Client: The target is methyltransferase-like protein 27 from Amphiura filiformis, possibly just one domain of it, and the binder is a 70-residue minibinder.

Target sequence: MLKAVSHSKNEDSKSVTVYYNNEAAVDWYKKYEHLDILYIIGVRIIAEVMESQVQVKQARILDVAAGTGLTGIEVTKLGFENIDALEPSEEMLKKLPRNVYKNIYKEALDPVKQSSIPNNSYDCLVSTGSVLEGHIEGAHFSEFVRILKPGGLIIFNVSDRYSDFRERLEDDLQALMEDGSLESVTKQRSVYFYNFEDANIYTIRTA

Starting binder sequence: MTPSMKPAFALKDLRENFGGDITLFFDENGRVSRIEAEKDDEEVIVIFEGDDVTIEAGEENEERIRKVLA

Every structure here is a model, and every effect on binding is a computed judgement, drawn from how a structure predictor rates the interface; nothing is measured. The first mutant carries four edits to the binder: Pro3Lys at the start of its helix, Asp21Tyr in its first strand, and Asn29Trp and Gly30Trp in the loop after that strand. How does it fare?

Consultant: The set is predicted to be harmful, so the starting design stays the current lead. In that lead, Pro3 rests against the target's Glu48, and Gly30 makes a backbone hydrogen bond to the target's Arg44. Lys3 only grazes Glu48. Trp30 covers much more of the target, including Tyr20, Trp28 and Ile37, while the backbone bond to Arg44 now comes from Trp29. Tyr21, like Asp21, has no steady contact. One possible cost is that the binder's Arg31 ends up near Arg44, and like charges repel. The four edits can't be separated.

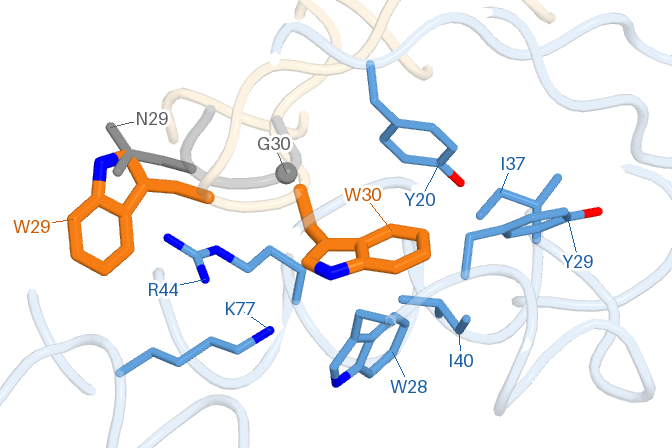
Close-up of Gly30Trp and Asn29Trp, with the old binder laid onto the new pose: old side chains gray, new ones orange, and target residues, including Tyr20, Trp28, Ile37 and Arg44, blue. In every panel, a dashed line is a polar contact in that particular model; the text counts only contacts that most of the models share.

Client: Next, from the same starting design: Pro3Ile and Phe9Trp in the helix, Ile22Val in the strand and Asn29Met in the loop.

Consultant: This one is predicted to be very harmful, and the lead doesn't change. Before the edits, Pro3 touches the target's Glu48 and Phe9 packs against its Ser190 and Val191, while Ile22 and Asn29 have no steady partner. Afterwards the model finds no binding arrangement it trusts, so there are no new contacts to compare. Nothing here shows which edit is responsible.

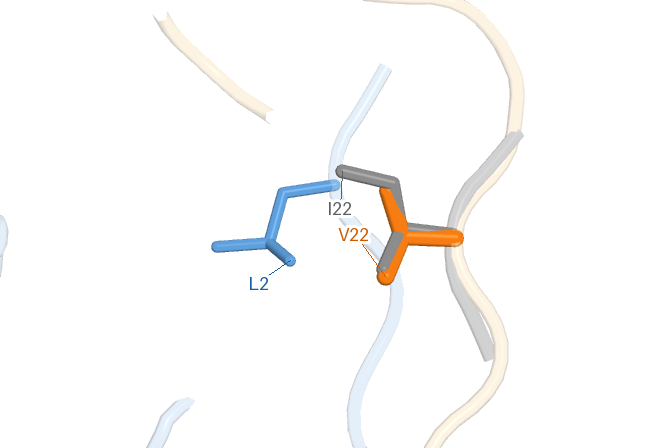
Close-up of Ile22Val, with the variant laid onto the earlier design's pose and the target's Leu2 drawn.

Client: What about a single edit in the middle of the helix, Ala8Pro?

Consultant: Very harmful, by the prediction, and it is not kept. Ala8 is a small residue lying against the target's Val191. With proline there, the model can no longer place the binder reliably. The likely reason is that proline fits poorly inside a helix, so the edit may disturb the neighbouring contacts as well as its own.

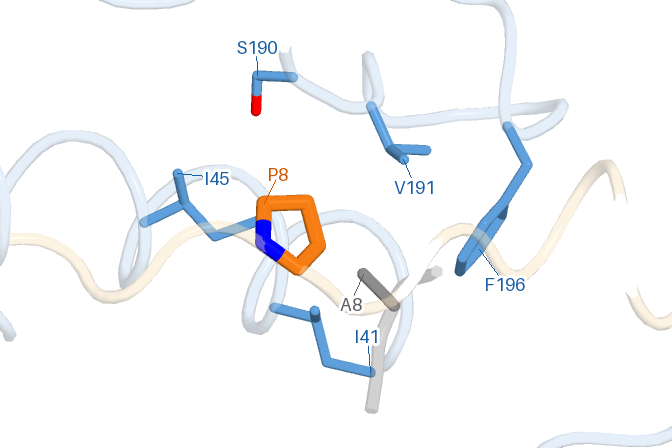
Close-up of Ala8Pro, with the variant laid onto the earlier design's pose, near the target's Ile45, Ser190, Val191 and Phe196.

Client: Then a mutant with Asp21Glu and Ile22Phe in the strand, plus Gly30Tyr and Arg31Lys in the loop.

Consultant: Together they are predicted to be very harmful, and the starting design remains the lead. Its loop holds the target in two ways: Gly30 through a backbone hydrogen bond to Arg44, and Arg31 through a salt bridge with Glu48. In the mutant no dependable pose survives. Arg31Lys keeps the positive charge, so lost charge is unlikely to be the explanation, but the contacts don't say which edit is at fault.

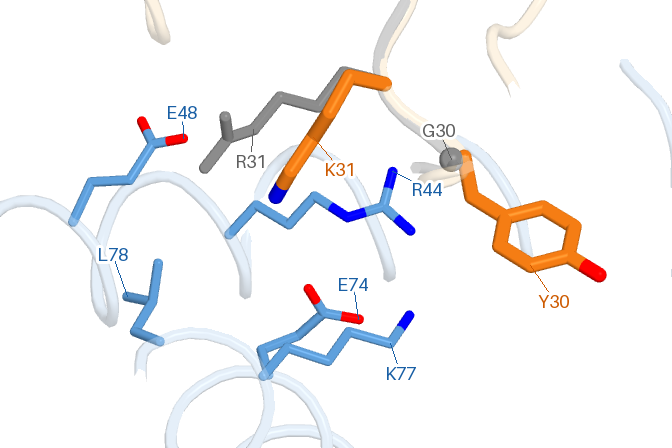
Close-up of Arg31Lys and Gly30Tyr, with the variant laid onto the earlier design's pose, near the target's Arg44, Glu48, Glu74 and Lys77.

Client: Another set of four: Pro3His and Met5Arg in the helix, Gly20Asp just before the strand and Arg31Tyr in the loop.

Consultant: The prediction is again very harmful, and none of the four is carried forward. In the lead, Met5 packs on the target's Ile45 and Gln188, Pro3 touches Glu48, and Arg31 pairs with Glu48; Gly20 has no steady contact. The mutant yields no pose worth trusting. A charged arginine probably suits the greasy spot beside Ile45 badly, though the other three edits could share the blame.

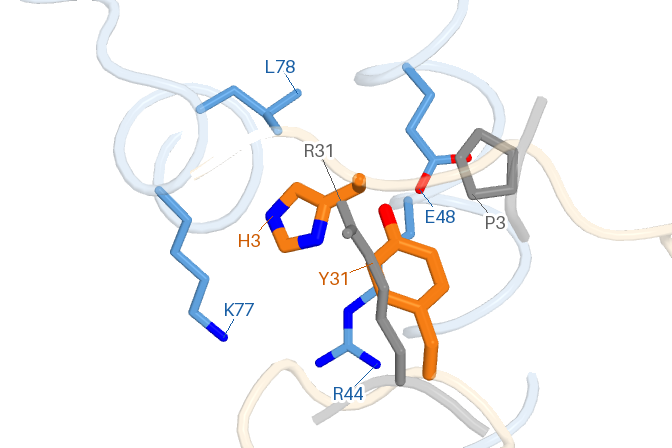
Close-up of Arg31Tyr and Pro3His, with the variant laid onto the earlier design's pose, near the target's Arg44, Glu48, Lys77 and Leu78.

Client: Position 5 also gets an edit of its own, Met5Asn. What does that do?

Consultant: It is predicted to be very harmful by itself, so Met5 stays. The methionine's long, greasy side chain lies against the target's Ile45 and Gln188, and once asparagine replaces it the modelled complex loses its definition. Asparagine is shorter and polar, which presumably makes it a poor filler beside Ile45.

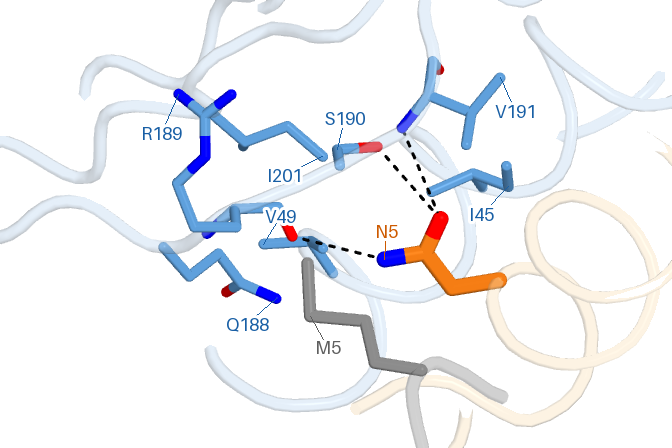
Close-up of Met5Asn, near the target's Ile45, Val49, Gln188 and Val191.

Client: Now Lys12Arg and Arg15Lys in the helix, Asp21Glu in the strand and Val32Ile in the loop.

Consultant: Harmless, according to the prediction: the mutant scores about level with the current lead, which is kept. Arg12 does everything Lys12 does, packing on the target's Val191 and Phe196 and holding a salt bridge with Asp198, and it adds a hydrogen bond to the backbone of Phe196. Ile32 packs more fully on Ile41 than Val32 does. Lys15 and Glu21 make only light contacts. All four swaps are conservative, which probably explains the small effect.

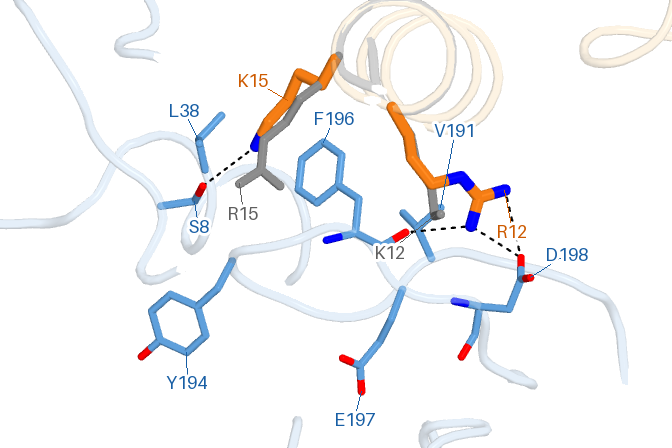
Close-up of Lys12Arg and Arg15Lys, with the old binder laid onto the new pose, near the target's Leu38, Val191, Phe196 and Asp198.

Client: Near the start of the helix there is Ser4Phe, made alone.

Consultant: That edit is predicted to be harmful, and Ser4 remains. The serine binds the target's Glu48 twice, with a hydrogen bond from its backbone and another from its side chain. With phenylalanine the model can't settle on a pose. A bulky, greasy ring can't replace the hydroxyl's bond to an acidic residue, which is a likely reason for the loss.

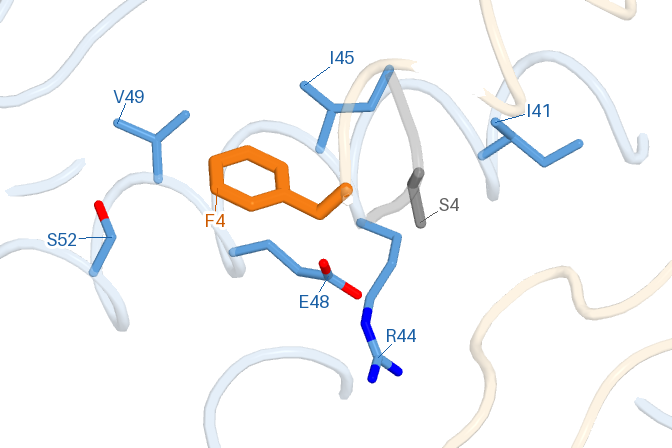
Close-up of Ser4Phe, near the target's Arg44, Ile45, Glu48 and Val49.

Client: And Arg15Tyr, further along the same helix?

Consultant: Helpful, the prediction says, and Arg15Tyr becomes part of the current lead. Arg15 merely brushes the target's Asn195. Tyr15 instead packs on Lys9, Lys14 and Phe196. An aromatic ring is a natural partner for Phe196, and it avoids placing a positive charge beside two lysines; either could account for the gain.

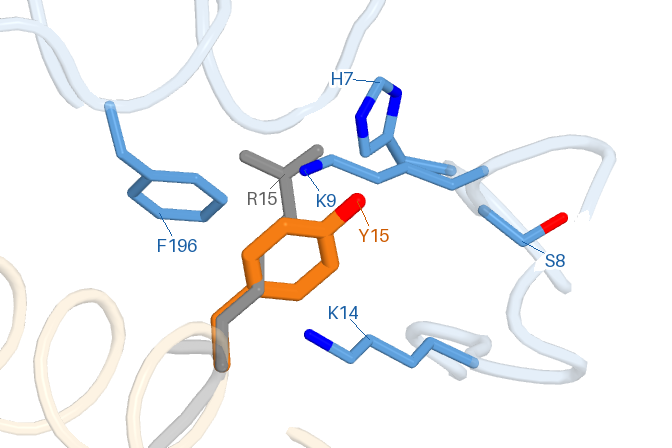
Close-up of Arg15Tyr, with the old binder laid onto the new pose, near the target's Lys9, Lys14 and Phe196.

Client: With Tyr15 in place, the next mutant has one edit, Thr2Val, in the loop before the helix.

Consultant: It is predicted to be very harmful, and Thr2 is retained. Threonine hydrogen-bonds to the target's Glu48 and packs on both Glu48 and Val49. Valine is nearly the same size but has no hydroxyl, and the model loses confidence in the whole pose. Since shape barely changes, the missing hydrogen bond is the likeliest cause.

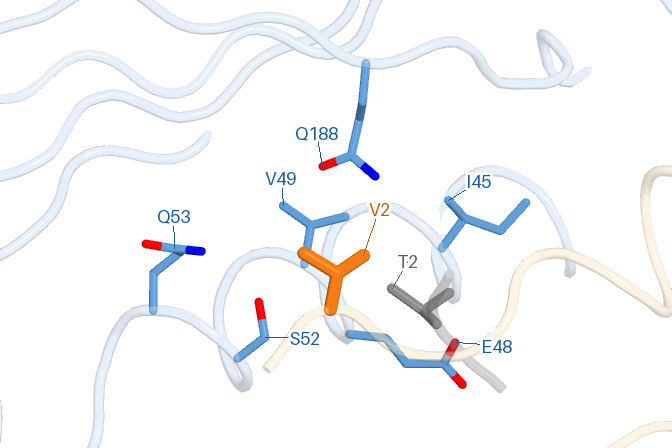
Close-up of Thr2Val, with the variant laid onto the earlier design's pose, near the target's Ile45, Glu48, Val49 and Gln188.

Client: Then four at once: Lys12Gly and Glu16Ala in the helix, Leu24Met and Phe26Leu in the strand.

Consultant: Very harmful, again as a prediction, and the lead stands. In it, Lys12 packs on the target's Val191 and Phe196, bonds to the backbone of Phe196 and forms a salt bridge with Asp198. Leu24 packs on Val16 and Phe26 on Val18, Tyr20 and Ile37, while their backbones pair with the target's strand. Glu16 contributes little. The mutant has no reliable pose. Glycine removes Lys12's charge and bulk together, a plausible source of harm, but the strand edits are not ruled out.

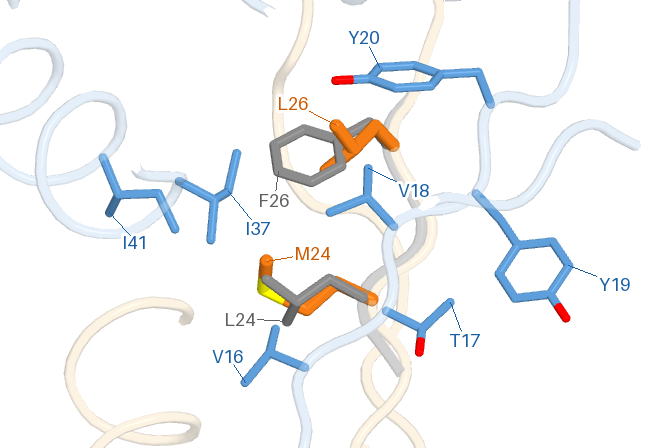
Close-up of Leu24Met and Phe26Leu, with the variant laid onto the earlier design's pose, near the target's Val16, Val18, Tyr20 and Ile37.

Client: Does Ala70Ser, at the very end of the chain, matter?

Consultant: It is predicted to be harmless, with no real change, and the lead keeps Ala70. Neither residue has a steady contact with the target. The model does show a new backbone hydrogen bond between the binder's Phe26 and the target's Asn21, but the score hardly responds.

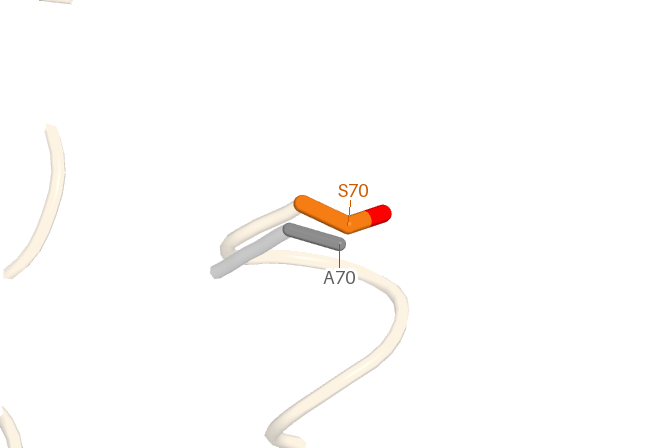
Close-up of Ala70Ser, where no target residue is close enough to be drawn.

Client: The next mutant combines Thr2Val and Ala70Ser with Asp21Thr in the strand and Asp41Glu in a loop.

Consultant: The combination is predicted to be very harmful, so nothing is carried over. This time there is a pose to inspect, and it has shifted. Val2 only skims the target's Ser52, Gln53 and Gln188, Ser4 loses both bonds to Glu48, and Met5 no longer packs on Gln188. Thr21 trades Asp21's hydrogen bond to Ser15 for a light touch. Thr2Val is a likely contributor, being very harmful alone, whereas Ala70Ser alone is harmless.

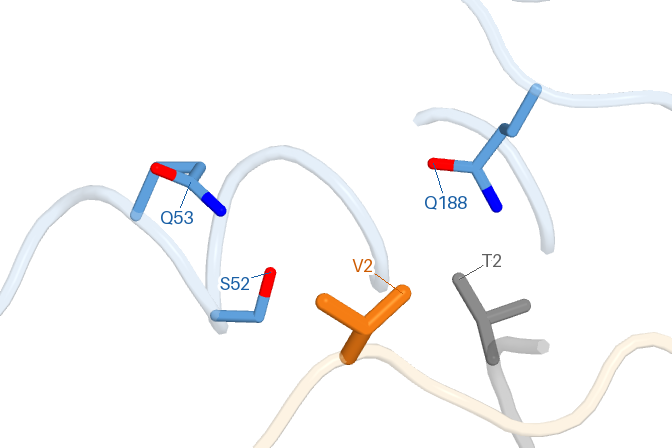
Close-up of Thr2Val, with the old binder laid onto the new pose, near the target's Ser52, Gln53 and Gln188.

Client: Asp21Thr also appears with Pro7Val in the helix, Arg31Tyr in the loop and Asp51Asn in another loop. What happens there?

Consultant: This set is predicted to be very helpful, and all four edits join the current lead. In the lead with Tyr15, Arg31 only grazes the target's Arg44; Tyr31 packs on Arg44 and Lys77. Elsewhere, Ser4 now packs on Arg44 and Asn29 gains a backbone hydrogen bond to Lys77, while Pro3 lets go of Glu48. Val7 and Thr21 touch the target lightly, and Asn51 not at all. Replacing a positive charge beside Arg44 and Lys77 with a neutral ring probably helps, but the gain belongs to the set.

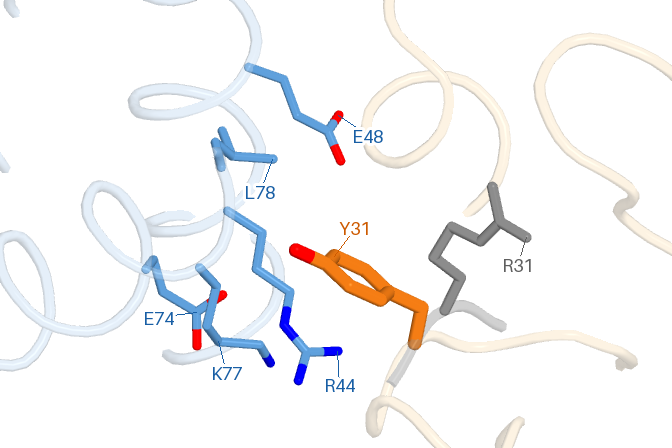
Close-up of Arg31Tyr, near the target's Arg44, Glu48, Glu74 and Lys77.

Client: On that new lead, what does Asn29Asp do in the loop?

Consultant: It is predicted to be harmless, and Asn29 is kept. The backbone hydrogen bond to the target's Lys77 is there before and after. Because the side chain doesn't make that bond, changing it probably matters little. The binder's Leu24 stops packing on the target's Val18, without a visible penalty.

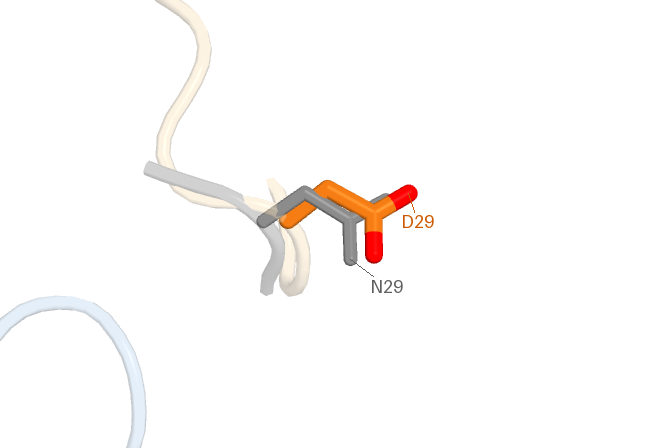
Close-up of Asn29Asp, where no target residue is close enough to be drawn.

Client: And Ile22Met in the strand?

Consultant: The score barely moves, so this edit too is predicted to be harmless, and Ile22 stays. Either residue pairs through its backbone with the target's Ser15 and Thr17 and packs on Val16. One greasy side chain replaces another, which fits the flat result.

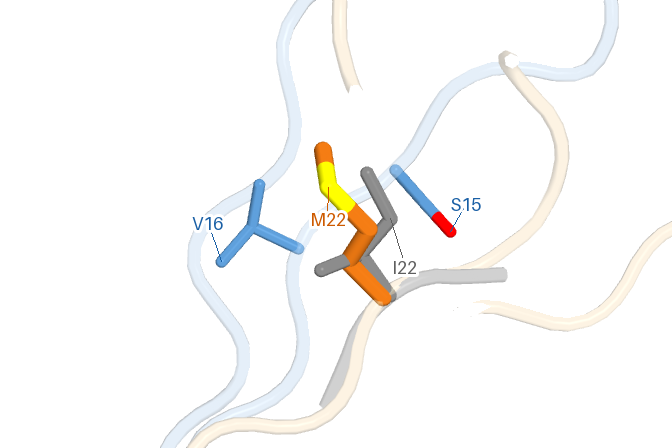
Close-up of Ile22Met, near the target's Ser15 and Val16.

Client: What about Leu11Pro, back in the helix?

Consultant: It is predicted to be very harmful and is not adopted. Leu11 packs on the target's Phe196, which Pro11 hardly reaches. Contacts well away from the edit go as well: Ile22 with Val16, Leu24 with Ile37, and Asn29's backbone bond to Lys77. As at position 8, proline's poor fit in a helix is the probable reason.

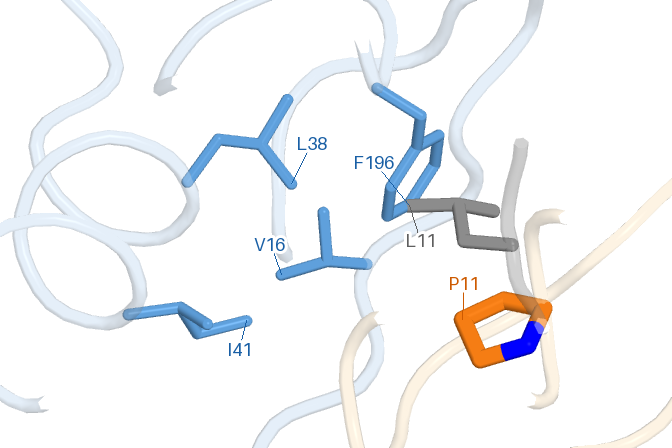
Close-up of Leu11Pro, near the target's Val16, Leu38, Ile41 and Phe196.

Client: Which design is the overall best, then?

Consultant: The one carrying Arg15Tyr plus Pro7Val, Asp21Thr, Arg31Tyr and Asp51Asn. It is predicted to bind far better than the starting design.

Final binder sequence: MTPSMKVAFALKDLYENFGGTITLFFDENGYVSRIEAEKDDEEVIVIFEGNDVTIEAGEENEERIRKVLA

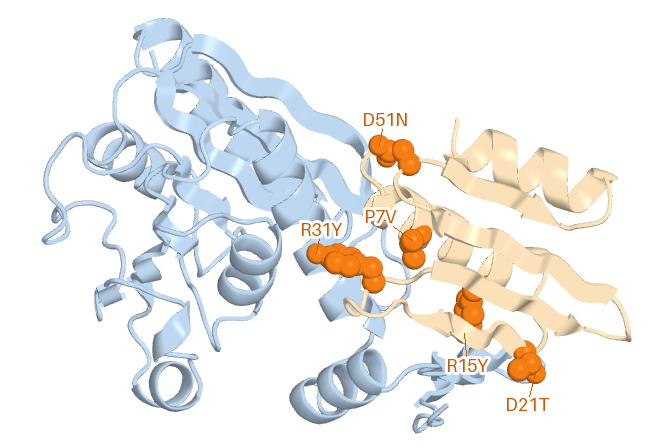
The whole final complex, with the target in pale blue, the binder in pale orange, and the side chains that differ from the start as orange spheres.

Client: So what does this target want from a binder?

Consultant: The predictions favor a helix that begins with small hydroxyl residues, Thr2 and Ser4, bonded to the target's Glu48. Valine at 2 and phenylalanine at 4 both fare badly alone. Next comes a long, greasy side chain at 5 for Ile45 and Gln188, not a polar one like asparagine. Ala8 and Phe9 lie along Val191, and Leu11 covers Phe196. Proline is best avoided at 8 and 11.

At the helix's far end, position 12 wants a positive charge for Asp198; arginine appears to serve as well as lysine, while glycine fails only in mixed company. Position 15 wants an aromatic ring for Phe196, and tyrosine there is the clearest single gain.

The strand from 22 to 26 pairs with the target's strand through its backbone and offers greasy side chains to Val16, Val18 and Ile37. Methionine is tolerated at 22; the edits at 24 and 26 are never tested alone.

In the loop, Gly30 gives a backbone bond to Arg44. Both mutants with a large aromatic there do worse, though always alongside other edits. Tyrosine at 31 suits Arg44 and Lys77 in the best design, yet the same edit sits in a failed set, so its value may depend on the residues around it.